User: The target is a gp436 family protein from Betaproteobacteria.

Target sequence: MSYATQQDMVSRFGNREMVALTDRDNTGVIDASVLSGGLTAADNEINVYLAGRYDLPLASTPTIVRDFACDIARYRLCSSEVTETKEIRDRYKDAVAFFTKVSRGEISLGLNALQQPIVATAGGVKSISSPGVFTDEALDGY

Starting binder sequence: HMTEAEKRRERRRERRELVRQYRILAELARKFKREGRPGNDQLVANARALMLDPAGKIAAIDELL

Predicted starting complex, target first:
């Protein structure tokens, strides 16, 4: 089950960028097969972080997870033929920081055993990437 | 414009973040392997594949130092 769709990518980044990231043969259109590979890579990465705390697949995908899945997919689409920009790398780092915190229990999606979205997990949307942020919970995985 | 000292501090901060990422992925892989649930072999493989990213970036930083 994919956390994000092609339409989510187009809505978030625009058609021109999606063509630039996926169109290896200069056809002028989004290559759906290449894009699907990026989305699958994002799904696999996210599941590593979530599987320790949630039964997968999620009953519903919180919007923040979908948006970060888009950011991860964009990053992974750059890994072969297209050079990533600083923005793409920074947004990827923000996504990884978020899912890292989810995996450690520092942020809750609110989808415990019932797998339902809970708005009360507001802390998950405040993760402005700040490399090197120290918290007491940062010591648990060292 | 960053000074050389500021560049070195930024590299060290980035390195610490990458080490944290590497360790978390390693812990998750060990957890999935220990628990042995159906589908966990794929999670272990995926976690180990993801560890290559921070490992490679750490090595690149260490070559600059």
């Amino acid at each position: 089950m994919s956390y994000a769709t092609q339409q989510d990518m187009v809505s978030r980044f625009g058609n021109r960028e999606m063509v630039a990231l996926t169109d290896r043969d200069n056809t002028g259109v989004i290559d759906a097969s290449v894009l699907s590979g990026g989305l699958t890579a994002a799904d696999n990465e996210i599941n590593v972080y979530l599987a320790g705390r949630y039964d997968l697949p999620l009953a519903s995908t919180p919007t923040i997870v979908r948006d970060f899945a888009c950011d991860i997919a964009r990053y992974r689409l750059c890994s072969s033929e297209v050079t990533e920009t600083k923005e793409i790398r920074d947004r990827y780092k923000d996504a990884v920081a978020f899912f890292t915190k989810v995996s450690r229990g520092e942020i809750s999606l609110g989808l415990n055993a019932l797998q339902q979205p809970i708005v009360a997990t507001a802390g998950g949307v405040k993760s402005i990437s700040s490399p090197g942020v120290f918290t007491d919970e940062a010591l648990d995985g060292y | 414009h960053m000074t050389e000292a500021e560049k070195r501090r930024e590299r060290r901060r980035e390195r610490r973040e990458l080490v944290r990422q590497y360790r978390i992925l390693a812990e998750l892989a060990r957890k999935f392997k220990r628990e042995g649930r159906p589908g966990n072999d794929q999670l272990v493989a995926n976690a180990r594949a993801l560890m290559l990213d921070p490992a490679g970036k750490i090595a690149a930083i260490d070559e600059l130092l």

Every structure and binding outcome here is a prediction, with no measurement behind it.

The first candidate is E17R. Binder Glu17, in helix 1, only grazes target Lys93. What happens?

Expert: Predicted binding is stronger, and E17R becomes the current lead. Arg17 packs against target Lys93, while binder Leu28 gains contact with target Ser103 and binder Lys31 with target Gly52. Arginine's long side chain may offer useful packing, but it also brings two positive charges together, so the contacts do not fully explain the gain.

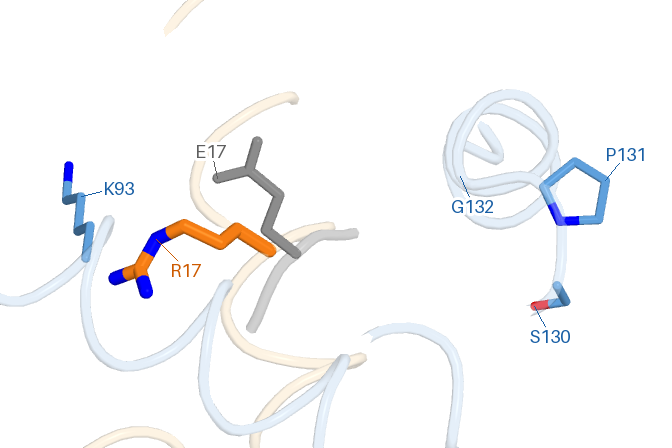
E17R near target Lys93, Ser130, Pro131 and Gly132, with the old side chain gray, the new one orange and target residues blue. In every panel, a dashed line is a polar contact in that particular model; the text counts only contacts that most of the models share.

User: What about R12Q+R15I+R16Q? None of these helix 1 arginines has a steady contact with the target.

Expert: This candidate comes out far behind in the prediction, with no reliable binding pose. No lost contact accounts for that. Removing three positive charges may alter the helix or its attraction to the target, but their effects cannot be separated.

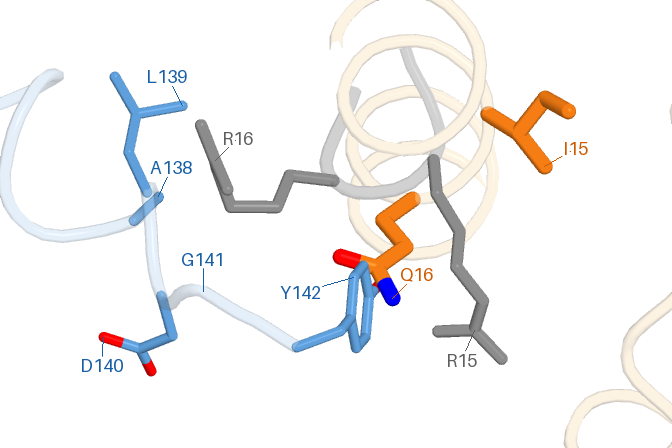
R15I and R16Q laid onto the current lead's pose, near target Ala138 through Tyr142.

User: Next is E14D+L43I+D53N. Binder Glu14 forms a salt bridge with target Lys93. In helix 2, Leu43 rests on target Asn47 and Ala51, and Asp53 forms a salt bridge with target Arg76.

Expert: Predicted binding is much weaker. Asp14 keeps its salt bridge and Ile43 lies against target Val48 and Ala51, but neutral Asn53 only brushes target Tyr75 and Arg76. The binder shifts, and its Lys31, Phe32 and Lys57 lose contact with target Gly52, Val48 and Tyr75, respectively. Losing the charge pair with Arg76 is a plausible cause, though any of the three substitutions could contribute.

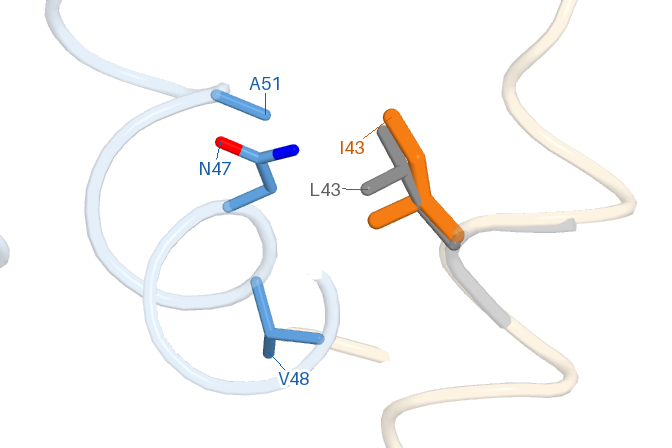
L43I beside target Asn47, Val48 and Ala51.

User: And G56A? Binder Gly56, in helix 2, has no lasting contact with the target.

Expert: The prediction is essentially unchanged, so the current lead stays. Ala56 makes no steady contact either, and a shift in pose takes binder Lys31 off target Gly52. Alanine generally suits a helix better than glycine, but brings no evident benefit here.

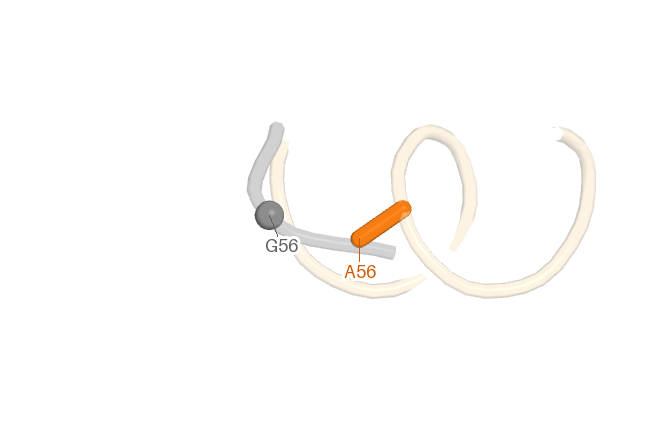
G56A, with no target residue close enough to be drawn.

User: How does R17S+Q21D+K57Y fare? Binder Arg17 lies against target Lys93, Gln21 in helix 1 against target Val96, and Lys57 in helix 2 hydrogen-bonds to target Tyr75.

Expert: It falls far behind in the prediction. Tyr57 preserves the hydrogen bond, but Ser17 and Asp21 hardly reach their partners, and binder Lys31 leaves target Gly52 as the pose shifts. Shortening two side chains probably thins the packing along helix 1, and a charged aspartate is a poor neighbor for valine. No single substitution can be blamed.

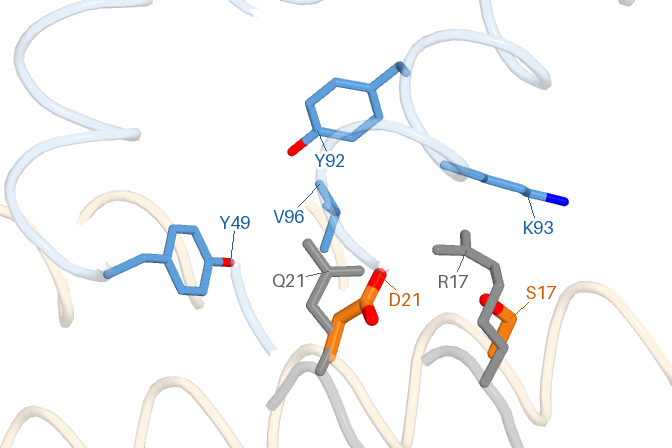
Q21D and R17S with target Tyr49, Tyr92, Lys93 and Val96.

User: What does D41E do? Binder Asp41 sits in helix 2 without a steady target contact.

Expert: Predicted binding stays about level, and the substitution is not kept. Glu41 also stays clear of the target, although binder Leu28 loses its contact with target Ser103. Keeping the same charge away from the interface probably changes little.

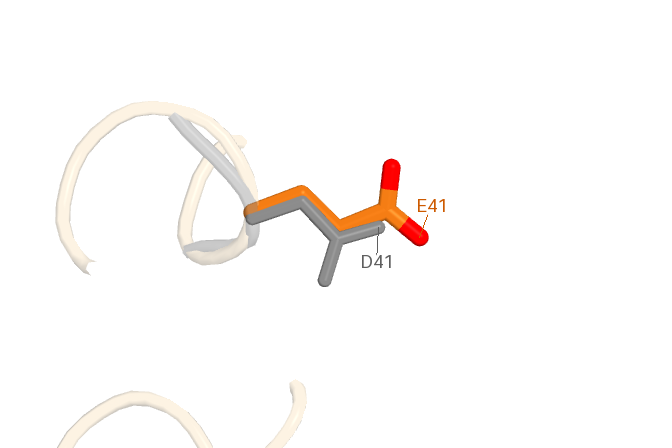
D41E, with no target residue near enough to show.

User: Consider I24F+L28F+L50F. In helix 1, binder Ile24 touches target Thr100, and Leu28 touches target Val48, Tyr49 and Ser103. In helix 2, Leu50 touches target Glu45 and Val48.

Expert: Predicted binding is far weaker, and no dependable pose emerges. The side chains remain hydrophobic, but three rigid rings may be too bulky for places that aliphatic residues already fill. Which position objects most is unknown.

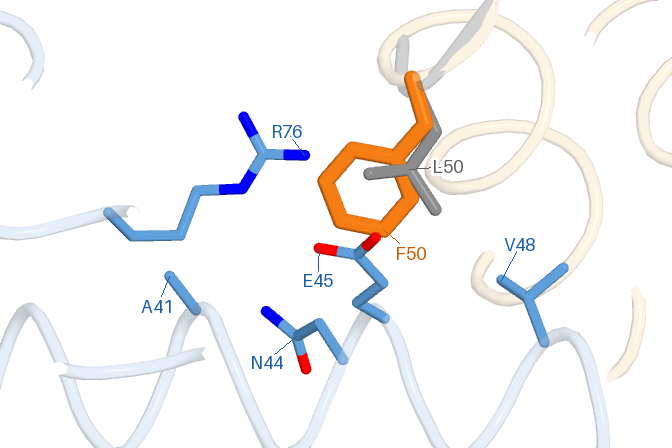
L50F laid onto the current lead's pose, with target Ala41, Asn44, Glu45, Val48 and Arg76.

User: And F32Y? Binder Phe32, in helix 1, sits against target Val48, Ala51 and Gly52.

Expert: That one comes out behind in the prediction. Tyr32 keeps all three contacts and adds hydrogen bonds to the backbone of target Val48 and Gly52, with a shift in pose. The new bonds may not repay the cost of taking the hydroxyl out of water and repositioning the binder. This small, largely nonpolar patch appears to prefer phenylalanine.

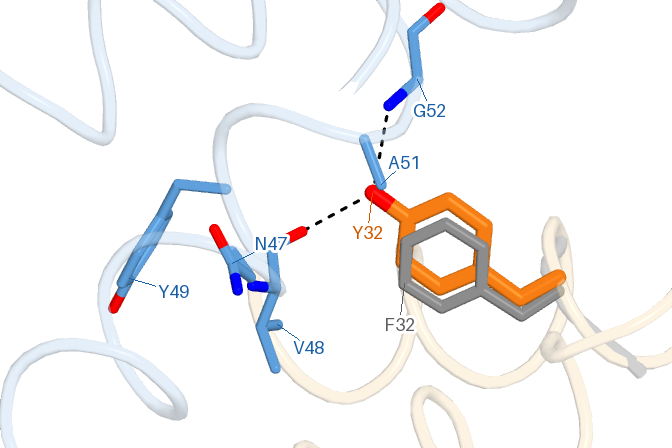
F32Y against target Asn47, Val48, Tyr49, Ala51 and Gly52.

User: What about R20I+K31E+L50E? Binder Arg20, in helix 1, has no steady partner, Lys31 in the same helix touches target Gly52, and Leu50 rests on target Glu45 and Val48.

Expert: The prediction is for much weaker binding, in a different pose. Ile20 skims target Ser79, and Glu31 has no lasting contact. Glu50 hydrogen-bonds to target Asn44 and packs against Asn44, Asn47 and Val48. In the earlier pose its negative charge would sit near target Glu45, which may encourage the move, though the other two substitutions also make the binder more negative.

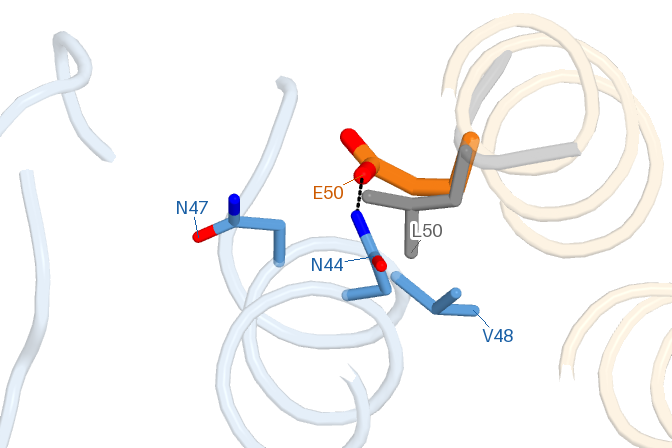
L50E with target Asn44, Asn47 and Val48, the old binder laid onto the new pose.

User: How about R12A alone? Binder Arg12 has no regular contact with the target.

Expert: It comes out about even in the prediction, leaving the current lead in place. Ala12 makes no steady contact either. Arg12 looks dispensable on its own, which suggests that the earlier triple arginine replacement suffers from positions 15 and 16, or from the combined change.

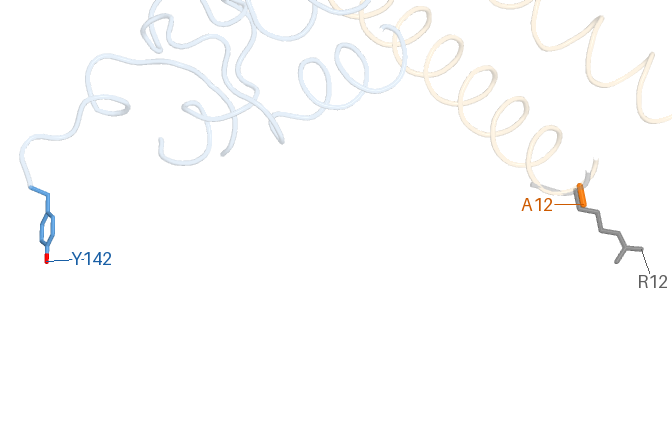
R12A near target Tyr142.

User: Next comes E14W+A47I+L50N. Binder Glu14 pairs with target Lys93, Ala47 in helix 2 touches target Val48, and Leu50 touches target Glu45 and Val48.

Expert: Predicted binding weakens sharply, and the binder has no convincing placement. Tryptophan cannot form the salt bridge, isoleucine may crowd target Val48, and asparagine offers it less hydrophobic surface than leucine. Any or all of these could matter.

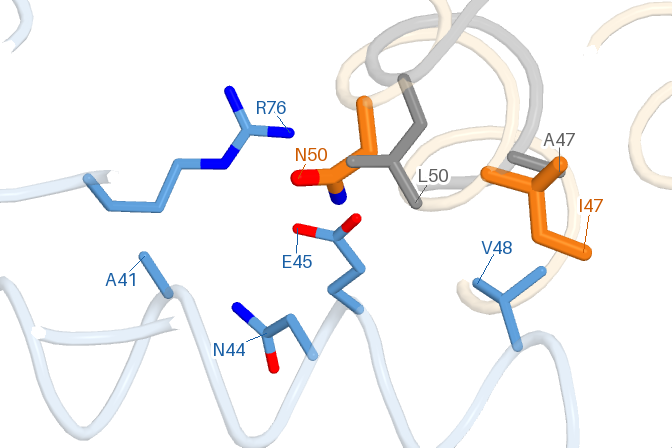
L50N and A47I laid onto the current lead's pose, with target Ala41, Asn44, Glu45, Val48 and Arg76.

User: And R17Y+L43N+L50W? Binder Arg17 contacts target Lys93, Leu43 contacts target Asn47 and Ala51, and Leu50 contacts target Glu45 and Val48.

Expert: This lands far behind in the prediction, again without a trustworthy pose. Asn43 puts a polar group where leucine covers target Ala51, and Trp50 may be too large for its site. Every candidate replacing Leu50 so far fares badly, but always with other substitutions, so the case for leucine is only suggestive.

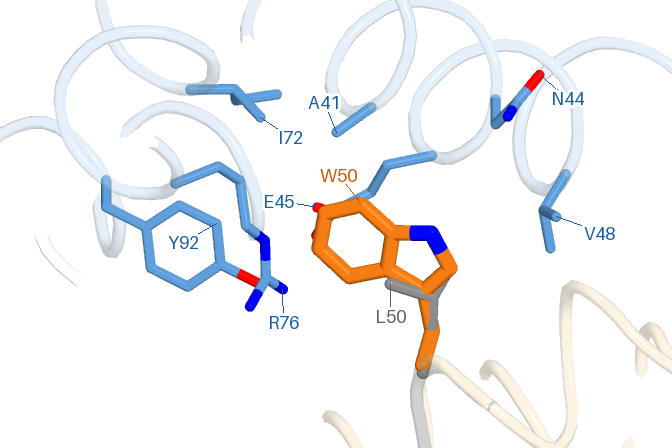
L50W laid onto the current lead's pose, with target Ala41, Asn44, Glu45, Val48, Ile72, Arg76 and Tyr92.

User: What happens with I24V+D41E+D53E? Binder Ile24 touches target Thr100, Asp41 has no steady partner, and Asp53 forms a salt bridge with target Arg76.

Expert: Predicted binding is stronger, and all three substitutions join E17R in the current lead. The pose shifts, and Val24 meets target Tyr49 as well as Thr100. Glu53 keeps the salt bridge while also packing against target Tyr75 and hydrogen-bonding to it. Glu41 still has no steady contact and makes little difference alone, so the gain probably comes from valine's fit, glutamate's extra reach at 53, or both.

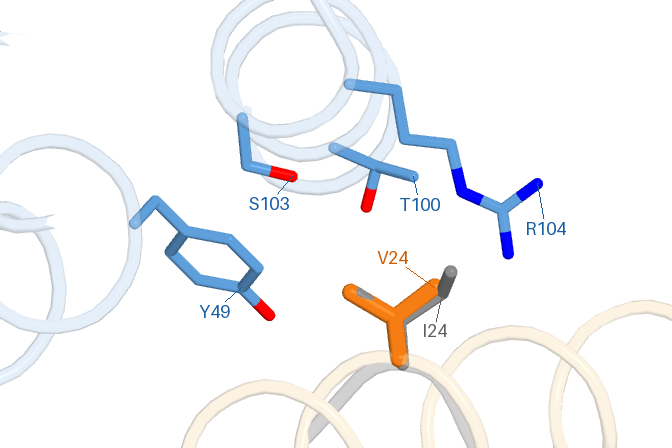
I24V among target Tyr49, Thr100, Ser103 and Arg104.

User: From there, what about V24A+E27G+E53D? Binder Val24 touches target Tyr49 and Thr100, Glu27 in helix 1 has no steady contact, and Glu53 engages target Tyr75 and Arg76.

Expert: The candidate comes out behind in the prediction. In a shifted pose, Ala24 only grazes target Thr100 and Arg104. Asp53 retains the hydrogen bond and salt bridge but no longer packs against target Tyr75. Both shorter side chains give up packing, and Gly27, still without a partner, may loosen the helix. Their shares of the loss are unclear.

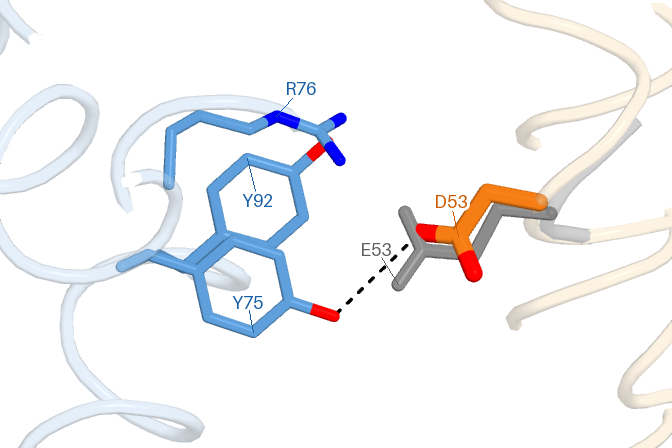
E53D with target Tyr75, Arg76 and Tyr92.

User: How does E14F+L43Y+E53S do? Binder Glu14 pairs with target Lys93, Leu43 rests on target Ala51, and Glu53 holds target Tyr75 and Arg76.

Expert: Predicted binding is far weaker, and the binder adopts another pose. Phe14 has no steady contact, and Ser53 just brushes target Gly110. Tyr43 hydrogen-bonds to target Arg12 and Asp71 and packs against target Arg12, Asp67, Phe68 and Arg91. Losing both salt bridges while enlarging position 43 plausibly undermines the original fit, and the new contacts do not appear to compensate.

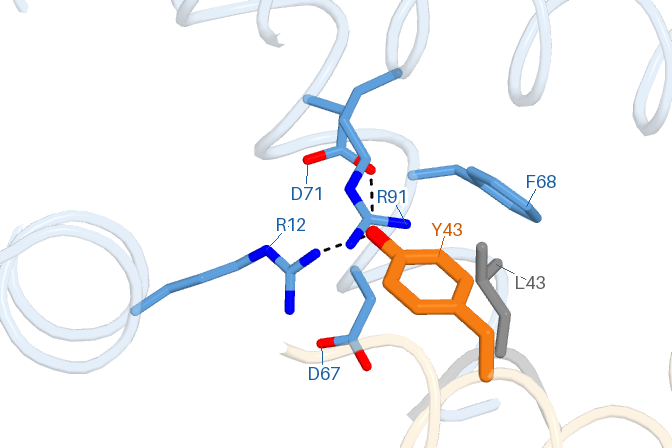
L43Y with target Arg12, Asp67, Phe68, Asp71 and Arg91, the old binder laid onto the new pose.

User: And R17Q? Binder Arg17 lies against target Lys93, close to its like charge.

Expert: Predicted binding is about the same, so Arg17 stays. Gln17 has no steady contact. As the pose shifts, binder Arg20 gains a salt bridge with target Glu106, binder Val24 reaches target Arg104 and binder Leu43 reaches target Val48, while binder Leu28 leaves target Ser103. These changes may offset the lost packing, and arginine itself seems not to be essential.

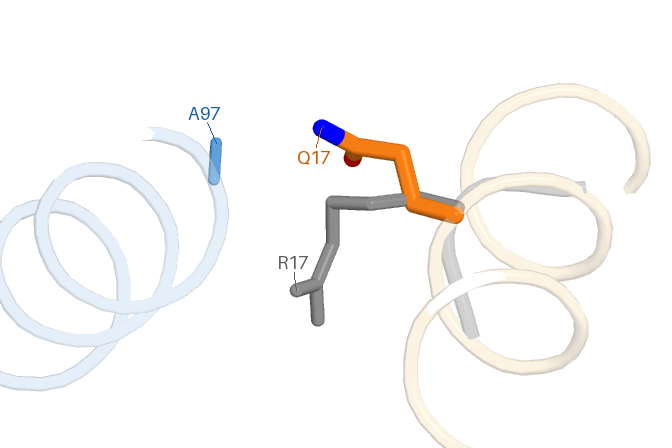
R17Q near target Ala97, the old binder laid onto the new pose.

User: Which design is best overall?

Expert: The one carrying E17R+I24V+D41E+D53E. Its predicted binding is much stronger than the starting binder's, and its interface is modelled with confidence.

Final sequence: HMTEAEKRRERRRERRRLVRQYRVLAELARKFKREGRPGNEQLVANARALMLEPAGKIAAIDELL

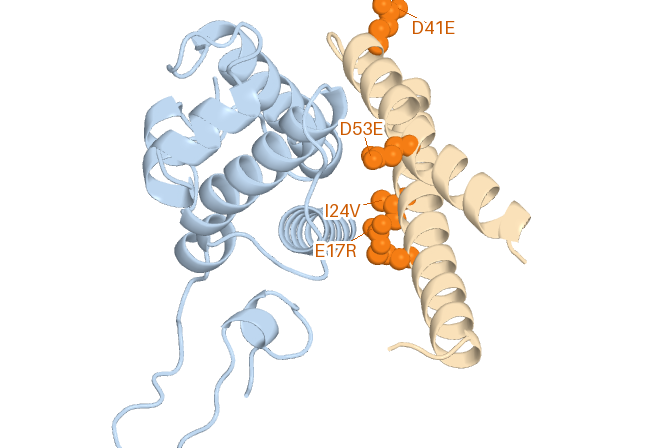
The whole final complex, with the target pale blue, the binder pale orange and side chains that differ from the start as orange spheres.

User: What does this target want from a binder?

Expert: The predictions favor closely fitted hydrophobic side chains around target Val48, Tyr49 and Ala51. Binder helix 1 supplies Leu25, Leu28 and Phe32, with Val24 spanning target Tyr49 and Thr100. Helix 2 supplies Leu43, the small Ala47 and Leu50.

Around that core, they favor acidic residues facing the target's positive charges: binder Glu14 for target Lys93, and binder Glu53 for target Arg76, long enough to pack against target Tyr75 too. Binder Lys57 hydrogen-bonds to that tyrosine, and binder Gln21 covers target Val96. At binder position 17, arginine does better than glutamate, and glutamine can stand in for arginine. Positions 12, 41 and 56 tolerate the single substitutions tried.

The predictions disfavor tyrosine at binder position 32, despite its added hydrogen bonds. They also argue against bulky or polar replacements in the core, shortening residues 21 and 24 to aspartate and alanine, removing the charges at 14 and 53, and stripping several arginines from helix 1. Those warnings come from combined substitutions, so they are less certain for any one position.